The target is a DinB family protein from Chloroflexota.

Target sequence: MTLPQPLADVLAVLASTPTTLAHLVAEADDARLDDADREGWTPRLWLAWFRDEEVLALRPGLERMLAEPEPVLHVLDRAAWPAGRHRTRDRKEHILADFALHRQSTLAIVRALEPRHLERRGLLAGEPVTVAAYLEGWAAHDLARVRRLEAALGETLADVLERRRRMVEEYRRVDEG

Starting binder: LSEEMKKLFELLDDADPDDEDDLEEVQEAFDELKDRIEEIIENTDNEDIIEWLESILEFYKMLINALKQ

Co-folded model of the target and the binder:
Amino acid sequence: MTLPQPLADVLAVLASTPTTLAHLVAEADDARLDDADREGWTPRLWLAWFRDEEVLALRPGLERMLAEPEPVLHVLDRAAWPAGRHRTRDRKEHILADFALHRQSTLAIVRALEPRHLERRGLLAGEPVTVAAYLEGWAAHDLARVRRLEAALGETLADVLERRRRMVEEYRRVDEG
Amino acid sequence: LSEEMKKLFELLDDADPDDEDDLEEVQEAFDELKDRIEEIIENTDNEDIIEWLESILEFYKMLINALKQ
Repeated sequence: MTLPQPLADVLAVLASTPTTLAHLVAEADDARLDDADREGWTPRLWLAWFRDEEVLALRPGLERMLAEPEPVLHVLDRAAWPAGRHRTRDRKEHILADFALHRQSTLAIVRALEPRHLERRGLLAGEPVTVAAYLEGWAAHDLARVRRLEAALGETLADVLERRRRMVEEYRRVDEG
Repeated sequence: LSEEMKKLFELLDDADPDDEDDLEEVQEAFDELKDRIEEIIENTDNEDIIEWLESILEFYKMLINALKQ
């Protein structure tokens, strides 16, 4: 079965997110990862949020929509989440690996979907949403969470990639000279 | 909500950025999605759902801006 083109675009976003996170934090040490904003959020907490929201809400929501008629979808309380967890000591490599593994499981489910599955529905704050709309919202949510991490780090993915490109050019010039 | 999102996504996928009628169709569909999302937000106190819905609007704003460039 060939995936519909809009779903293929959603899959591309979902599949790229683990790599984006890894790039953004590759050079971040623990001091940078634990530098809190005025609201107490750190880059480490944003990484852990990616992992926890995937496992505790987003993928279970998809699974339930496929197994049940119109389930009420659970949404984690982001404001309360940091106070109720004990994961400020998580290592970035472990968070990244756990998230990537869970996202692989999510992608396996999405890639196996048939057109009839895309029409199944759940209730998000009383609003009926199809699996298709839920996945599109998930892609949007990934991008929004990436922007939150970028803000917490004080640089964008484009900034990181440009810095690496300049360092490679400088190394090559020095090595040749 | 799903109908508005599907309509906008399909219009964005098909739009010719040099065709003013296509751009107008995209903008009208976005305005319909925005109106629907604002209606849902007015009927919920759940701030995490509000943020989810706002991220959908920001996503489509970015796609529309990219189309116009």

All structures and binding effects described here are computational predictions, not measurements.

## Trial 1

In the binder's first helix and just before it, Leu1 touches target Glu127, Met5 touches Ala133 and Glu136, and Phe9 touches Pro6. Loop residue Thr44 has no steady partner. What does L1F+M5F+F9Y+T44K do?

Result: It is predicted to impair binding greatly. The variant cannot be placed reliably, so no single swap can be blamed.

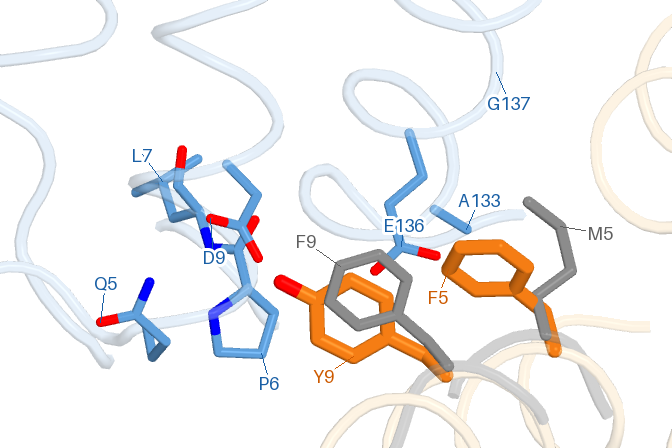
F9Y and M5F overlaid on the parent pose near target Pro6, Ala133 and Glu136, with old side chains gray, new ones orange and target residues blue. Each close-up shows one of several predicted models, with close polar atoms joined by dashes; the text counts only contacts that most of the models share.

## Trial 2

Binder Trp52 lies against target Leu58, Leu124, Tyr134, Gly137, Trp138 and His141. Ser2 and Tyr60 hydrogen-bond to target Thr130 and Glu136, respectively, and Ile40 touches Glu127. How does S2Y+I40Y+W52S+Y60H fare?

Result: It is a far poorer predicted binder, with no dependable pose. Losing tryptophan's broad surface is one plausible cause.

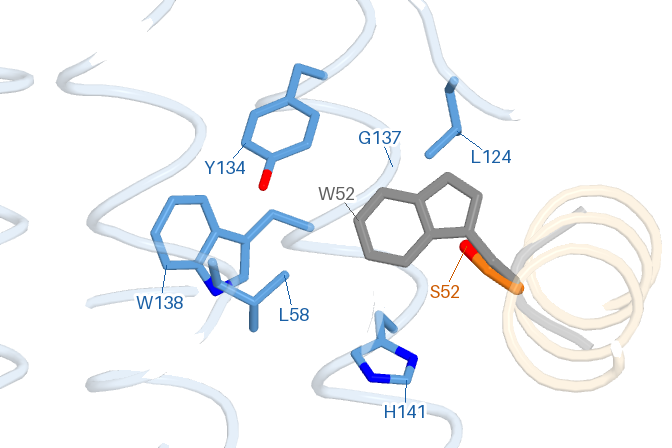
W52S overlaid on the parent pose among target Leu58, Tyr134 and Trp138.

## Trial 3

Binder Ile40 touches target Glu127. On helix 3, Ile49 meets Val75, Leu124 and Ala125, Ile56 meets Gly137, and Phe59 meets Ala140 and Leu143. What follows from I40L+I49T+I56Q+F59T?

Result: Binding is predicted to be much weaker, and the pose is uncertain. Polar side chains probably suit this largely nonpolar surface poorly.

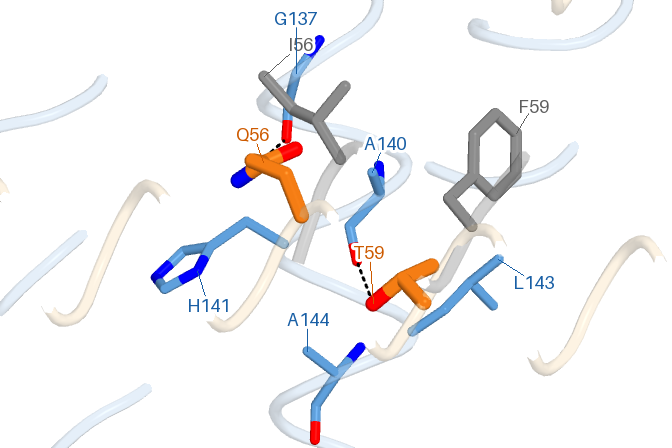
F59T and I56Q near target Gly137, Ala140 and Leu143.

## Trial 4

Binder Phe9 rests against target Pro6. What happens with F9R?

Result: The swap is predicted to improve binding greatly. Arg9 forms salt bridges with target Asp9 and Glu136, likely supplying a countercharge that phenylalanine could not. This becomes the parent sequence.

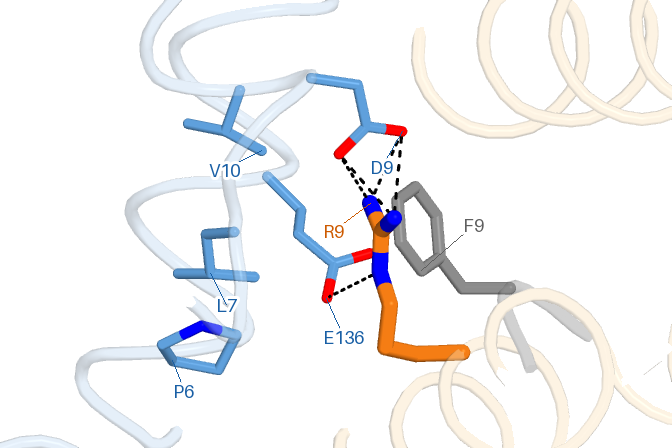
F9R beside target Pro6, Asp9 and Glu136.

## Trial 5

Binder Trp52 occupies the site lined by target Leu58, Leu124, Tyr134, Gly137, Trp138 and His141. How does W52Y compare?

Result: It is predicted to bind far worse. Tyr52 hydrogen-bonds to the Tyr134 backbone but no longer reaches Leu58 or Trp138, and binder Lys6 loses its salt bridge to target Glu119. The site seems to need tryptophan's larger ring system.

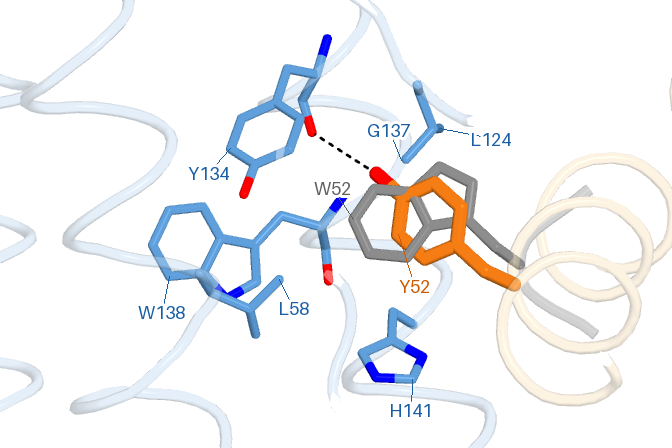
W52Y among target Leu58, Tyr134, Trp138 and His141.

## Trial 6

Binder Arg9 pairs with target Asp9 and Glu136, while Leu63 grazes Asp9. Ile49 touches Val75, Leu124 and Ala125, and Phe59 touches Ala140 and Leu143. What does R9A+I49L+F59L+L63F do?

Result: The set is predicted to be very damaging. Ala9 and Phe63 find no steady partners, Leu49 keeps only Leu124, and Leu59 only Ala140. The missing salt bridges probably matter, given trial 4.

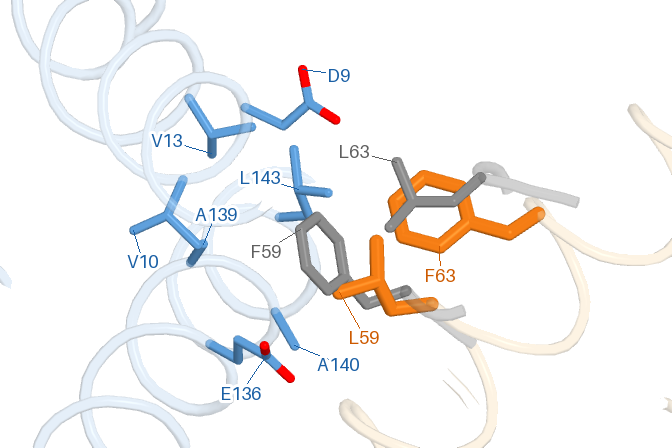
F59L and L63F near target Asp9, Ala140 and Leu143.

## Trial 7

Binder Arg9 bridges to target Asp9 and Glu136, Arg36 bridges to Glu127, and Leu63 just brushes Asp9. How does R9Y+R36K+L63K fare?

Result: It is predicted to bind much more weakly. Lys36 keeps its bridge and Lys63 gains one to Asp9, but Tyr9 merely touches Pro6. Binder Lys6 and Met62 also lose target Glu119 and Leu143. Removing the charge at position 9 is again a likely cause.

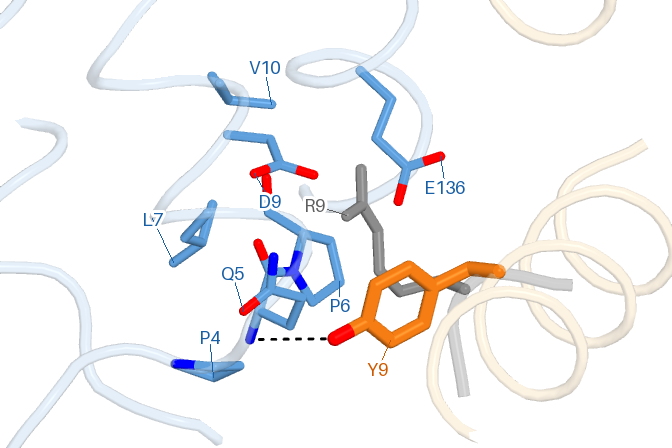
R9Y near target Pro6, Asp9 and Glu136.

## Trial 8

Binder Met62, on helix 3, lies against target Leu143. What is the effect of M62R?

Result: It is predicted to impair binding. Arg62 gives up that contact and sits near target Arg147, where the positive charges presumably repel.

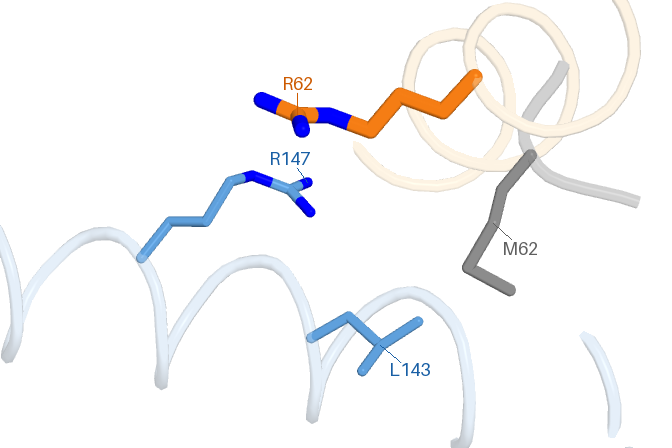
M62R beside target Leu143 and Arg147.

## Trial 9

Binder Arg36 pairs with target Glu127, Phe59 touches Ala140 and Leu143, and Tyr60 hydrogen-bonds to Glu136. What comes of R36Y+F59L+Y60D?

Result: The variant is a much poorer predicted binder and has no reliable placement. It may suffer from removing Glu127's charged partner and putting an acid near Glu136.

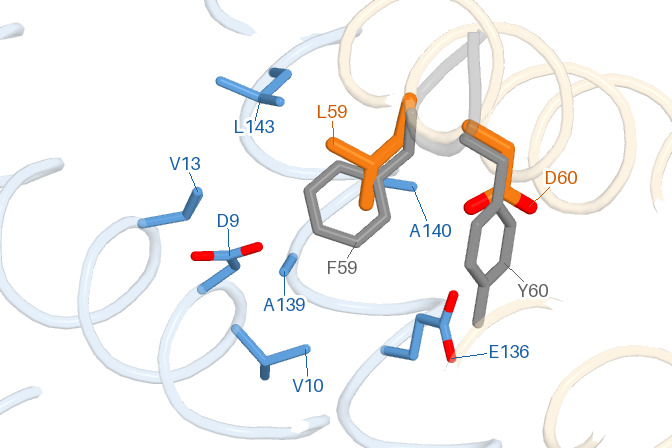
F59L and Y60D near target Glu136, Ala140 and Leu143.

## Trial 10

Binder Ser2 hydrogen-bonds to the backbone of target Thr130, Glu51 pairs with Arg78 and Arg148, and Ile56 covers Gly137. How does S2I+E51Q+I56V compare?

Result: It is predicted to bind far worse. Ile2 touches target Arg121, Pro128, Val129 and Thr130 but cannot make serine's hydrogen bond. Gln51 keeps only a hydrogen bond to Arg78, Val56 hardly reaches the target, and binder Met5 loses Glu136. The added packing apparently cannot offset these losses.

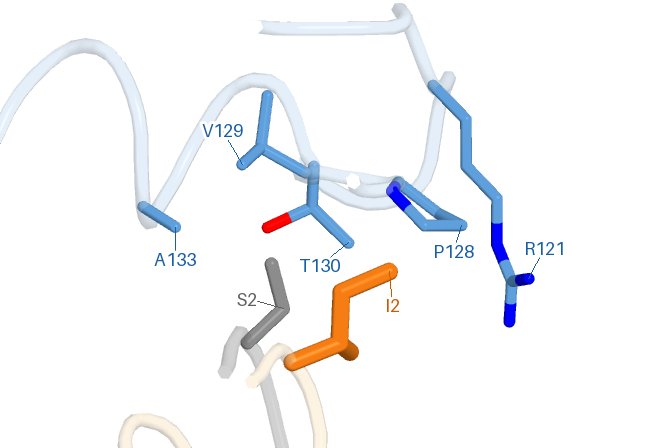
S2I near target Arg121, Pro128, Val129 and Thr130.

## Trial 11

Binder Asp48 pairs with target Arg78 but sits near the like-charged Asp77. Ile49 touches Val75, Leu124 and Ala125, Ile40 touches Glu127, and Asp14 has no steady partner. What does D14E+I40L+D48F+I49F do?

Result: It is predicted to bind more tightly and becomes the parent sequence. Phe48 lies against target Val75, Leu124, Trp138 and His141, and Phe49 against Leu124, Ala125 and Glu127. Leu40 retains Glu127, Glu14 stays clear, and binder Asn46 now touches Ala125. Covering nonpolar surface and relieving repulsion may both help, though no swap is isolated.

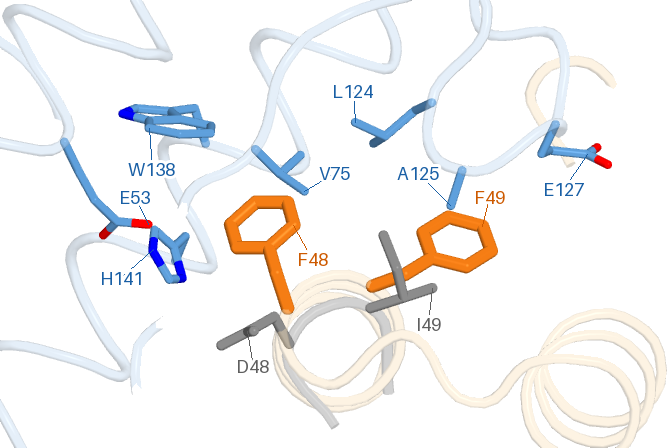
D48F and I49F near target Val75, Leu124, Trp138 and His141.

## Trial 12

Binder Asp13 touches target Pro6, Leu40 touches Glu127, Glu51 pairs with Arg78, and Phe59 meets Ala140 and Leu143. What follows from D13W+L40A+E51L+F59M?

Result: A large loss of binding is predicted. Trp13 adds target Gln5, Ala40 scarcely reaches Glu127, and Met59 trades Leu143 for Glu136. Leu51 exchanges its salt bridge for packing against target Trp49, His141 and Arg148. Binder Phe48 also shifts from Val75 and Leu124 to Trp49, and this rearrangement may outweigh the new contacts.

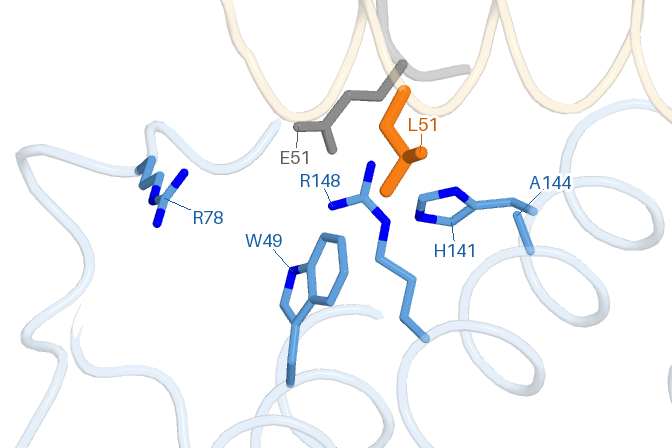
E51L among target Trp49, Arg78, His141 and Arg148.

## Trial 13

Binder Phe59 contacts target Ala140 and Leu143. What does F59L do alone?

Result: It is predicted to be tolerated, with little change, and the parent sequence stays. Leu59 keeps only Ala140, suggesting that reaching Leu143 from here adds little. This swap was therefore probably not the main problem in trials 6 and 9.

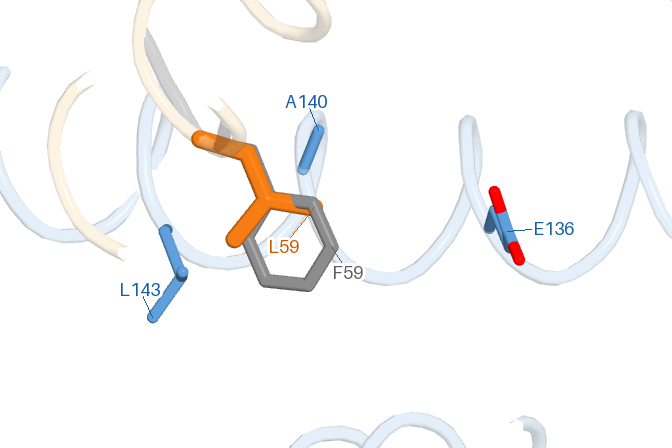
F59L near target Glu136, Ala140 and Leu143.

## Trial 14

Binder loop residue Asn46 touches target Ala125, while Asp19 and Leu63 have no steady partners. How does D19S+N46S+L63K fare?

Result: It is predicted to be advantageous and becomes the parent sequence. Lys63 forms a salt bridge with target Asp9, Ser46 grazes Val75, and Ser19 stays clear. Binder Arg9 and Tyr60 gain packing against Leu7 and Glu136, respectively, while Phe48 loses His141. The new bridge may explain the gain, although it did not rescue trial 7, which lacked Arg9.

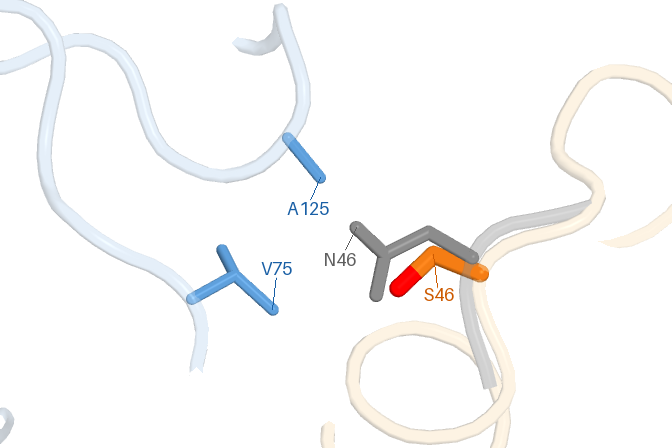
N46S near target Val75 and Ala125.

## Trial 15

Binder Met5 touches target Ala133 and Glu136, Glu47 pairs with Arg78 while lying near Asp77, and Phe59 meets Ala140 and Leu143. What does M5R+E47K+F59L do?

Result: It is predicted to bind worse. Arg5 adds a bridge to Glu136, Lys47 has no steady partner, and Leu59 touches Glu136 and Ala140. Binder Ser2 and Arg9 lose some packing, and Lys6 loses target Glu119. Since F59L alone was neutral, the charge changes are likelier causes.

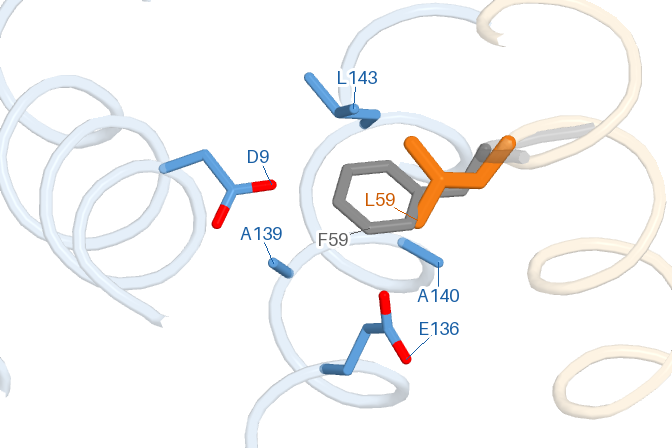
F59L near target Glu136, Ala140 and Leu143.

## What the target wants

The best design comes from trial 14 and is predicted to bind far better than the start. It carries F9R+D14E+D19S+I40L+N46S+D48F+I49F+L63K.

Final binder: LSEEMKKLRELLDEADPDSEDDLEEVQEAFDELKDRIEELIENTDSEFFIEWLESILEFYKMKINALKQ

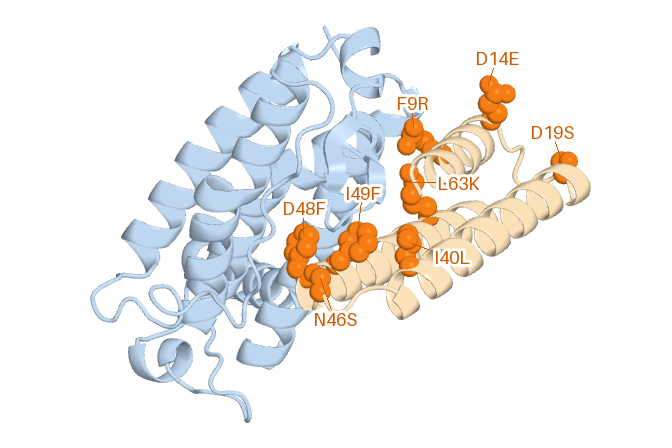
The final complex, with the target pale blue, the binder pale orange and side chains that differ from the start as orange spheres.

The predictions favor a nonpolar face on binder helix 3: tryptophan at 52, aromatic rings at 48 and 49 around target Leu124, and isoleucine at 56 over Gly137. Position 59 accepts phenylalanine or leucine.

Around that face, they favor complementary charges: arginine at 9 and lysine at 63 toward target Glu136 and Asp9, Arg36 toward Glu127, and Glu51 toward Arg78 and Arg148. Binder Ser2 and Tyr60 add hydrogen bonds. Of these preferences, only those at 9, 52 and 59 rest on single swaps.

The predictions argue against shrinking Trp52, removing the charge at 9, or placing arginine at 62 beside target Arg147. Less certainly, they disfavor polar residues on the nonpolar face and neutral ones at 51.